Interviewer: The target is a coil containing protein, possibly just one domain of it: MSDIGFALEAKSDQLNFDDIADTKIVITISEVQVRKADQPVWIYFHGCNNRPWKPSKGMIRILATAWGRDSSQWVGKSVELYGDKTVKWAGKEIGGIRISSLSHINTNGLSAMLTVARGKRHEFRVKFLNMARPVYDQAKFDAALPAMVEQISSGKMSIEQVVSRCQQTGDLTEQQLKALESAIPVNVNEDDQ

The starting design is a 63-residue minibinder: MTFEERLEKIVEKVRKVSGSSISEKVKESFKKFAEVSQNMDDVADFLFFAGFTEEEIEKFLKE

This is the structural model for those sequences.
């Protein structure tokens, strides 16, 4: 009989239960590979450092139920993952990665029947994942506006550079954008050139 | 050292920067921004908007 120690060890070539045992993470799918292997579906996501999520058959069924069987259509969609400590292999609690929420599904969520043992199935529920980005904090915007305006009006930064930095934390409102746009220099001596 | 103590030191450092590098308007803006800052990432963002390089920002954020 083979020692199952390798099944108990975290694999460096994929996202592991141990990486998310005590938290939930949200991933956004960048690529899906399907291949003949024990774990046939490899889901790459932004920031995964070449360590894809390799979902169980049950989780693959959930994704297919939610987004269809064409895995190319899964790219750009998001998944909230959690570590389920109760997942067993060979009678031992190894833990597994499960889906708690999915984007691009009905806001009421979805349910599917998963096989938990031979001949035994349980309802598995998945919530709607709301990916709406927050609006950029207005108090921080107002306080920083003189600095942003000075950079844009002097030509030291483009409005695109300023906007790009803000968008790391939130979407700018139309009003916030207009305040920045009004700082773009206007050449009042065009006729001299 | 607490966040507030670090922030006060950085505000003082920014106040002392030469006027040819950073205007008095931007220095005053930083004092207001400090009031709404919650962490050093906020401070780093403002220093970027003020025109400092990432290297200069790292120096400010070190004690």
């Amino acid at each position: 009989m083979s020692d199952i120690g390798f099944a108990l060890e975290a694999k460096s070539d994929q996202l592991n239960f141990d990486d998310i045992a005590d938290t939930k993470i949200v991933i956004t799918i960048s690529e899906v590979q399907v291949r003949k292997a024990d774990q046939p579906v490899w889901i790459y996501f932004h920031g995964c450092n070449n360590r894809p999520w390799k979902p169980s058959k049950g989780m693959i069924r959930i994704l297919a139920t939610a987004w269809g069987r064409d895995s190319s259509q899964w790219v750009g969609k998001s998944v909230e993952l959690y570590g389920d400590k109760t997942v067993k292999w060979a009678g031992k609690e190894i833990g597994g990665i499960r889906i708690s929420s999915l984007s691009h599904i009905n806001t009421n969520g979805l349910s599917a029947m998963l096989t938990v043992a031979r001949g035994k199935r349980h309802e598995f529920r998945v919530k709607f994942l709301n990916m709406a980005r927050p609006v950029y904090d207005q108090a921080k915007f107002d306080a920083a506006l003189p600095a942003m305006v000075e950079q844009i009006s002097s030509g030291k930064m483009s409005i695109e550079q300023v906007v790009s930095r803000c968008q790391q934390t939130g979407d700018l409102t139309e009003q916030q954008l207009k305040a920045l746009e009004s700082a773009i220099p206007v050449n009042v001596n065009e006729d001299d050139q | 050292m607490t966040f507030e103590e670090r922030l006060e030191k950085i505000v003082e450092k920014v106040r002392k920067v030469s006027g040819s590098s950073i205007s008095e308007k931007v220095k005053e803006s930083f004092k207001k921004f400090a009031e709404v800052s919650q962490n050093m990432d906020d401070v780093a963002d403002f220093l970027f908007f003020a025109g400092f390089t990432e290297e200069e920002i790292e120096k400010f954020l070190k004690e």

Where do they meet?

Designer: All structures and outcomes here are computed, with no experiment behind them. Binder helices 2 and 3 cover a mostly helical site between target Y136 and T169, so three-digit positions always belong to the target. A nonpolar patch including A144, A147, M148 and V162 is accompanied by charged K140, E150 and R165.

Interviewer: What do the binder mutations T2S, S21Q and F33Y do?

Designer: F33, in helix 2, rests against target K140, A143 and A144; T2 and S21 make no lasting contact. The modelled interface improves, making this candidate the incumbent. Y33 keeps the same partners and the other two stay uninvolved, so contacts don't explain the gain.

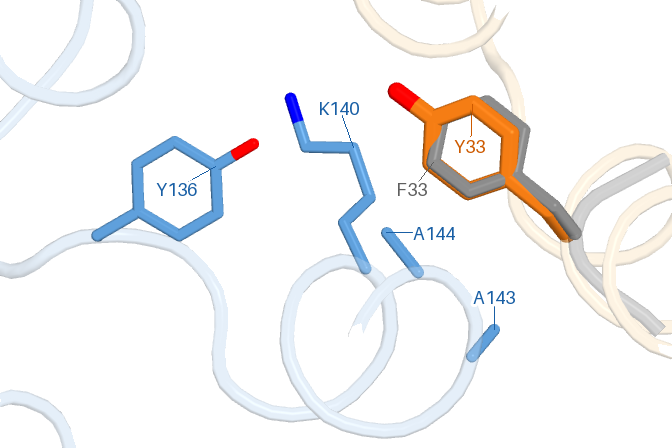
F33Y with target Y136, K140, A143 and A144, showing the old side chain gray, the new orange and the target blue. Only one of the repeated predictions is pictured each time, with dashes for its possible hydrogen bonds; the description keeps to bonds found in a majority of the models.

Interviewer: From there, what about Y33F, D42Y and F48Y?

Designer: Besides reverting Y33, this changes helix 3, where D42 pairs with target K140 and F48 covers M157 and R165. Predicted binding is much weaker. Y42 reaches Y136, D137, K140 and T169, Y48 keeps its partners, and F33 retains only K140. Trading a salt bridge for bulk may drive the accompanying shift in pose.

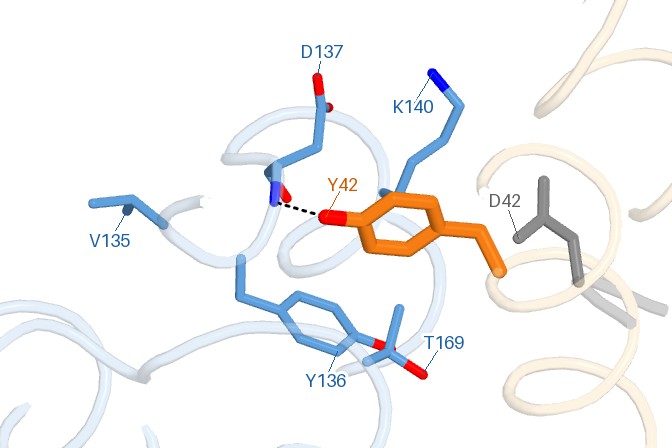
D42Y with target Y136, D137, K140 and T169.

Interviewer: And D42E, F46W and F49N?

Designer: D42 bridges to K140, F46 lies on A144 and A147, and F49 nestles among A144, M148, V162, R165 and C166. The set is predicted to be strongly deleterious, and no reliable pose emerges. Polar asparagine probably suits that greasy patch poorly.

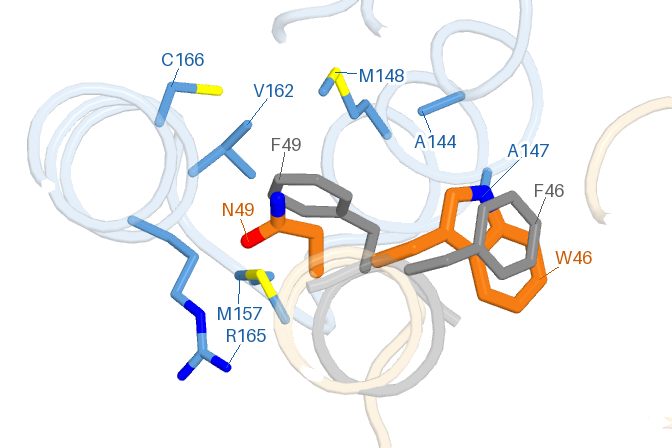
F49N and F46W, overlaid on the earlier pose, with target A144, A147, M148 and V162.

Interviewer: How about K25H, V26T and D45V?

Designer: In helix 2, K25 touches target P146 and V26 touches A147 and E150; D45, in helix 3, pairs with R165. The modelled interface deteriorates sharply, leaving the binder's placement uncertain. Valine cannot form that salt bridge, which may contribute.

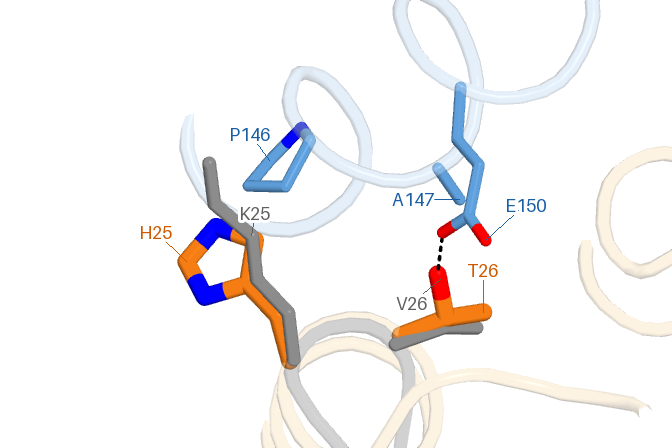
V26T and K25H with target P146, A147 and E150.

Interviewer: D45Y, F49L and E54G?

Designer: D45 and helix 4's E54 both pair with R165, beside F49's patch. These mutations are predicted to impair binding severely. There is no dependable structure, but removing both acids and the ring plausibly leaves R165 poorly accommodated.

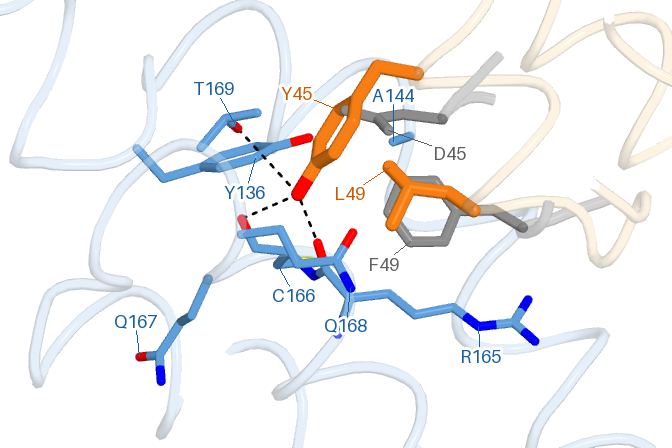
F49L and D45Y with target Y136, A144, R165 and C166.

Interviewer: What happens with I10T, K16A and S29A?

Designer: I10 and K16, in helix 1, have no stable target partners. S29 touches P146 and hydrogen-bonds to A143's backbone. The candidate is predicted to be neutral, so the incumbent stays. A29 keeps only the P146 contact, suggesting the hydrogen bond is dispensable.

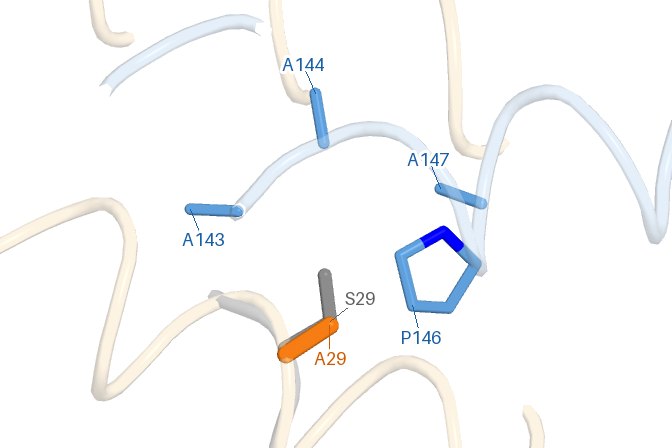
S29A with target A143 and P146.

Interviewer: And K32Y, D42Y and G51S?

Designer: K32 in helix 2 grazes A143, loop residue G51 grazes Q151, and D42 pairs with K140. Predicted binding is far weaker, with no settled pose. D42Y again removes a salt bridge, though losing glycine's flexibility could also matter.

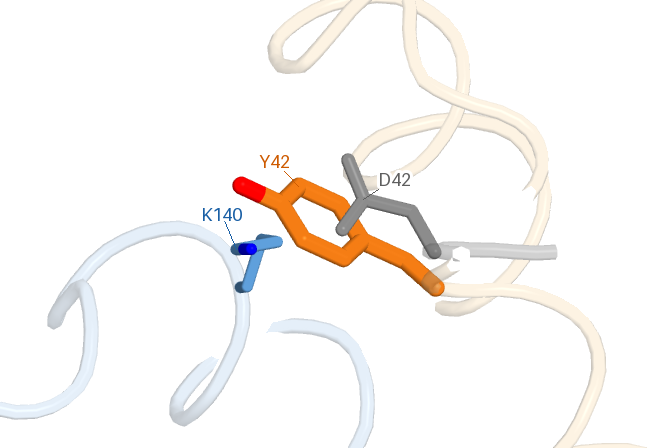
D42Y, overlaid on the earlier pose, with target K140.

Interviewer: What of K25F, F48L and F49W?

Designer: K25 meets P146, F48 covers M157 and R165, and F49 occupies the nonpolar patch. The modelled interface deteriorates badly, and the binder cannot be placed reliably. Tryptophan may be too large there, or leucine may cover too little.

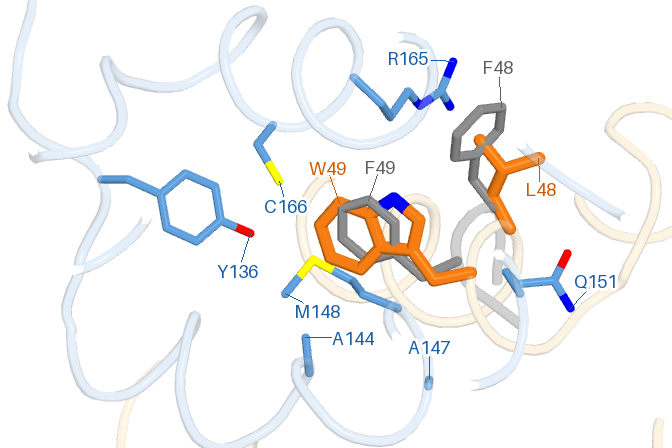
F49W and F48L with target A144, M148, R165 and C166.

Interviewer: S23P, F46L and A50V?

Designer: Loop residue S23 hydrogen-bonds to target E150, F46 covers A144 and A147, and A50's backbone bonds to Q151. Together they are predicted to be highly deleterious. P23 merely leans on E150, V50 keeps the backbone bond, and L46 loses steady contact. New hydrogen bonds from binder S29 and A44 apparently cannot compensate.

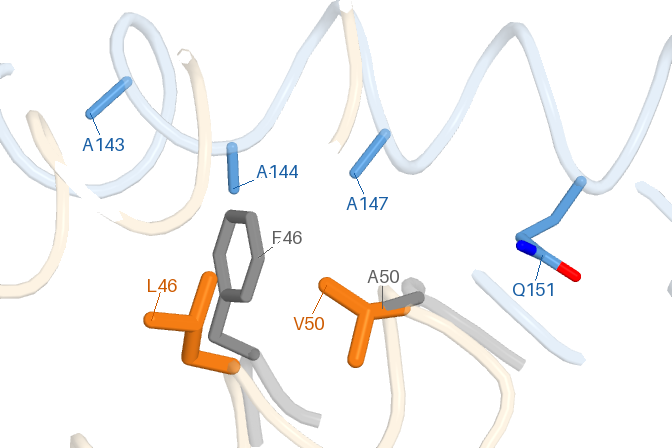
F46L and A50V with target A144, A147 and Q151.

Interviewer: How do S29Q, D45Q and E54K fare?

Designer: S29 contacts A143 and P146, while both acids pair with R165. Predicted binding is much weaker. Q29 keeps P146, Q45 hydrogen-bonds to Y136 and R165's backbone, and K54 disengages; binder S23 and A50 also lose their hydrogen bonds. Neutral hydrogen bonding seems a poor substitute for charge pairing here.

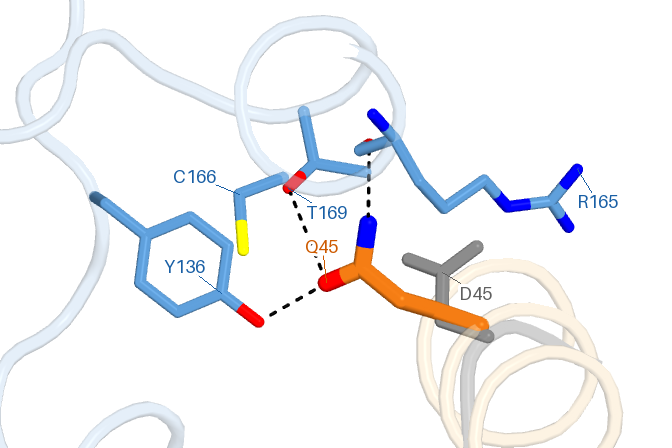
D45Q with target Y136, R165, C166 and T169.

Interviewer: What about D45G, F49M and G51K?

Designer: D45 pairs with R165, F49 fills the adjoining patch, and G51 brushes Q151. This is predicted to impair binding greatly, and it yields no trustworthy pose. Glycine may loosen helix 3 as well as removing a charge, and methionine lacks a flat ring.

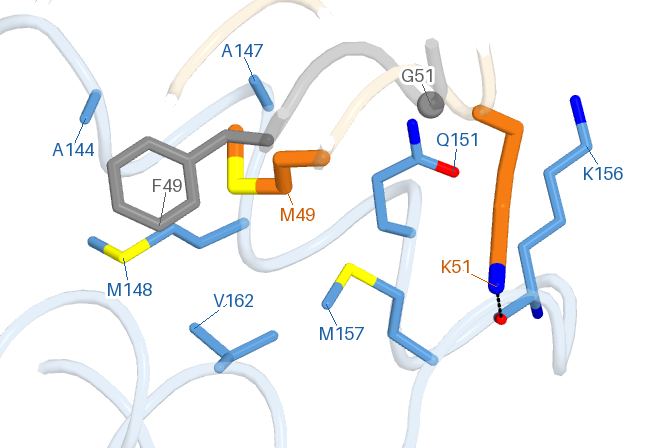
F49M and G51K with target M148, Q151, M157 and V162.

Interviewer: And Y33S, A50R and E54K?

Designer: Y33 lies over K140, A143 and A144, A50 bonds to Q151, and E54 pairs with R165. The modelled interface deteriorates drastically, its geometry unresolved. Serine offers little surface for packing, and the added positive charges may repel R165.

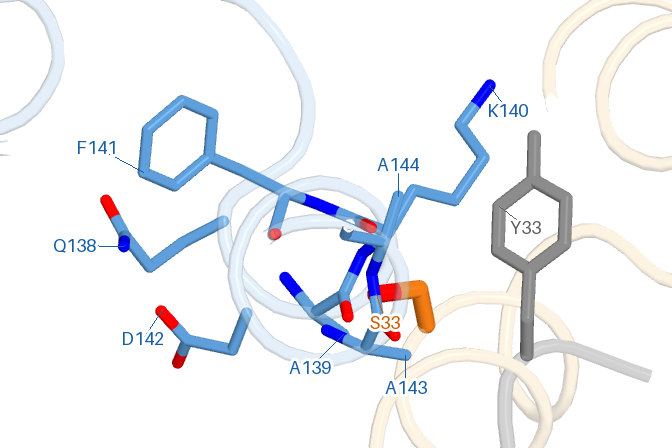
Y33S, overlaid on the earlier pose, with target K140, A143 and A144.

Interviewer: K25D, Y33R and F48V?

Designer: K25 touches P146, Y33 spans K140, A143 and A144, and F48 covers M157 and R165. Predicted binding is far weaker. D25 only skims P146, R33 bonds to Y136 but gives up A144, and V48 keeps only M157. The D45 salt bridge also disappears, so thinner coverage of A144 and R165 is a likely cause.

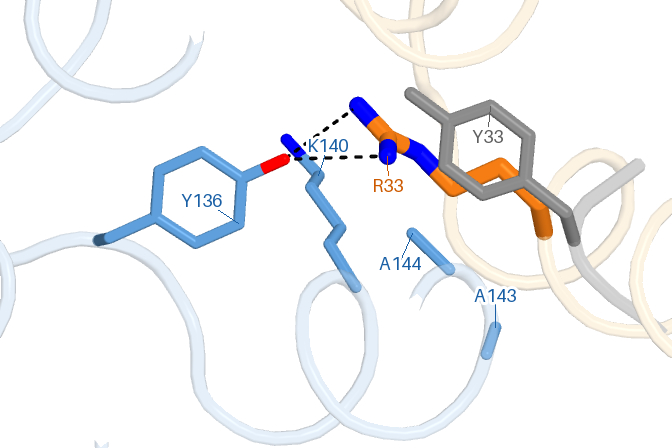
Y33R with target Y136, K140, A143 and A144.

Interviewer: How about S37A, Q38E and F52L?

Designer: All three are loop residues without lasting target contacts. The candidate is predicted to be beneficial and becomes the incumbent. E38 now lies against K140 and forms a salt bridge, joining D42, while A37 and L52 remain uninvolved. That extra charge pair is the likeliest reason, although no candidate isolates it.

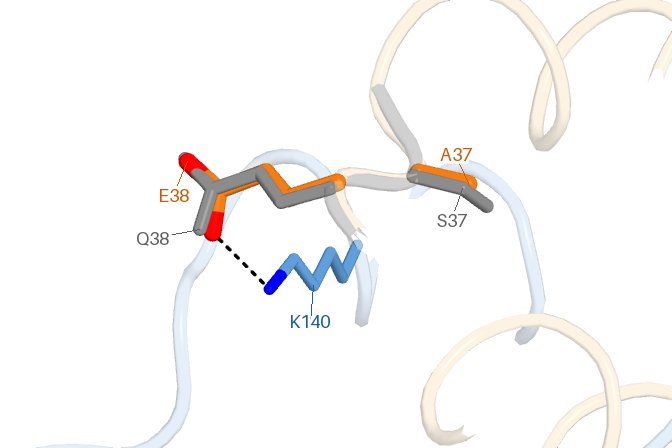
Q38E and S37A with target K140.

Interviewer: From there, V26T, S29A and K62P?

Designer: V26 touches A147 and E150, S29 contacts A143 and P146, and K62, in helix 4, has no steady partner. Predicted binding is essentially unchanged, so these are not kept. T26 hydrogen-bonds to E150, perhaps offsetting lost packing; A29 keeps P146, and P62 stays clear.

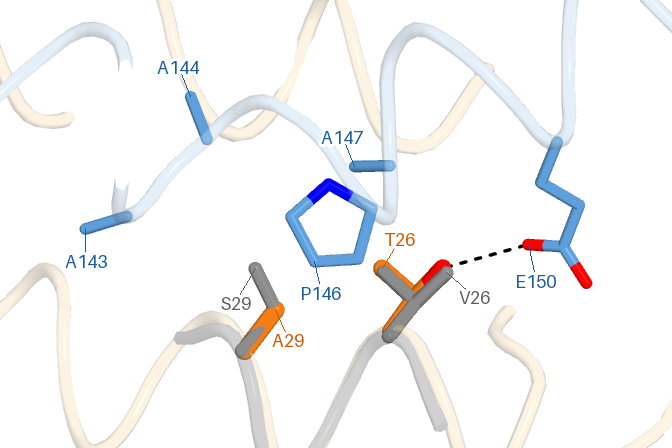
S29A and V26T with target A143, P146, A147 and E150.

Interviewer: What do E38F, F46I and F48L do?

Designer: E38 pairs with K140, F46 covers A144 and A147, and F48 covers M157 and R165. They are predicted to be severely deleterious, with no credible pose. Losing a salt bridge and two helix 3 rings probably costs both attraction and fit.

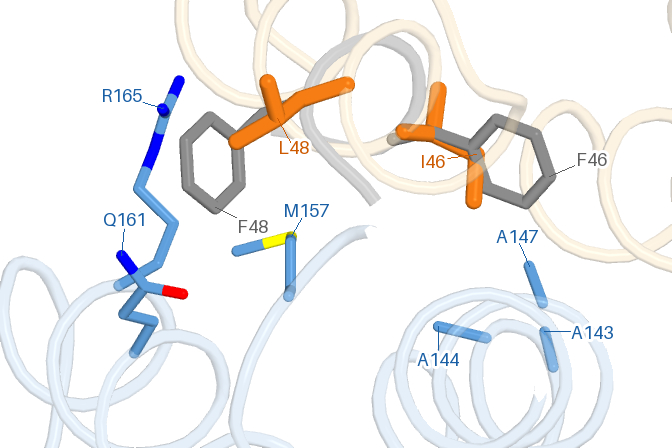
F48L and F46I with target A144, A147, M157 and R165.

Interviewer: And K25R, V36Q and F49H?

Designer: K25 meets P146, V36 in helix 2 touches A139 and K140, and F49 sits in the nonpolar patch. The modelled interface deteriorates greatly. R25 hardly reaches P146, Q36 keeps only A139, and H49 retains just M148 and R165. A smaller, more polar ring probably fills the patch less well.

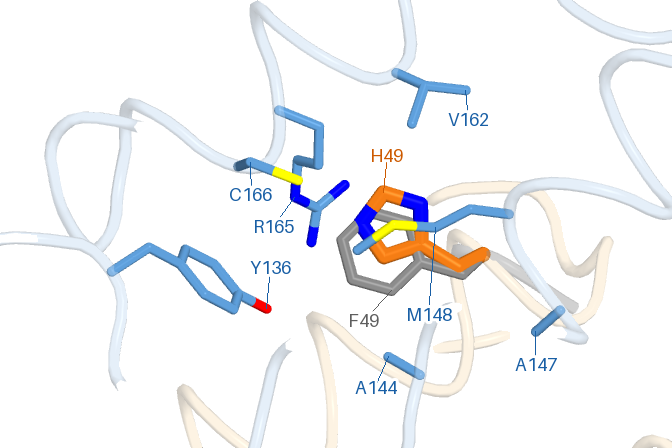
F49H with target A144, M148, V162, R165 and C166.

Interviewer: Which design comes out best?

Designer: The incumbent carrying T2S, S21Q, F33Y, S37A, Q38E and F52L, with a confidently modelled interface and stronger predicted binding than the start: MSFEERLEKIVEKVRKVSGSQISEKVKESFKKYAEVAENMDDVADFLFFAGLTEEEIEKFLKE

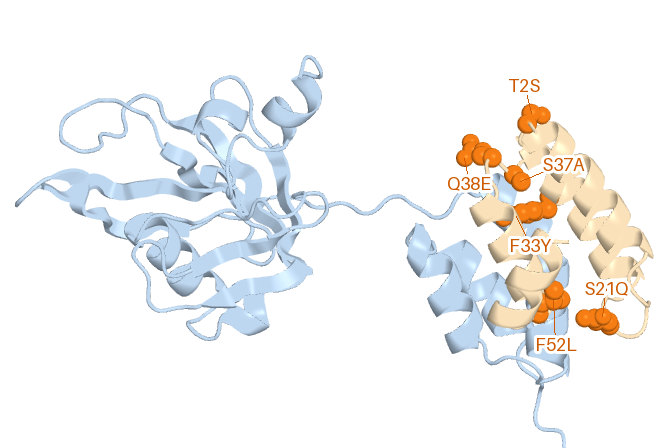
The final complex, with the target pale blue, the binder pale orange and side chains differing from the start as orange spheres.

Interviewer: So what does this target want from a binder?

Designer: The predictions favor an aromatic core flanked by acids. On the binder, that means phenylalanines at 46, 48 and 49 over the target's nonpolar surface, and a ring at 33 over K140, A143 and A144. Acids at 38 and 42 meet target K140, and those at 45 and 54 meet R165. Binder S23, V36 and A50's backbone add supporting contacts, while 26 and 29 tolerate threonine and alanine.

They disfavor replacing the helix 3 phenylalanines, even with other hydrophobic residues, and removing or reversing those negative charges. Because the mutations come in groups, each position's share remains an inference.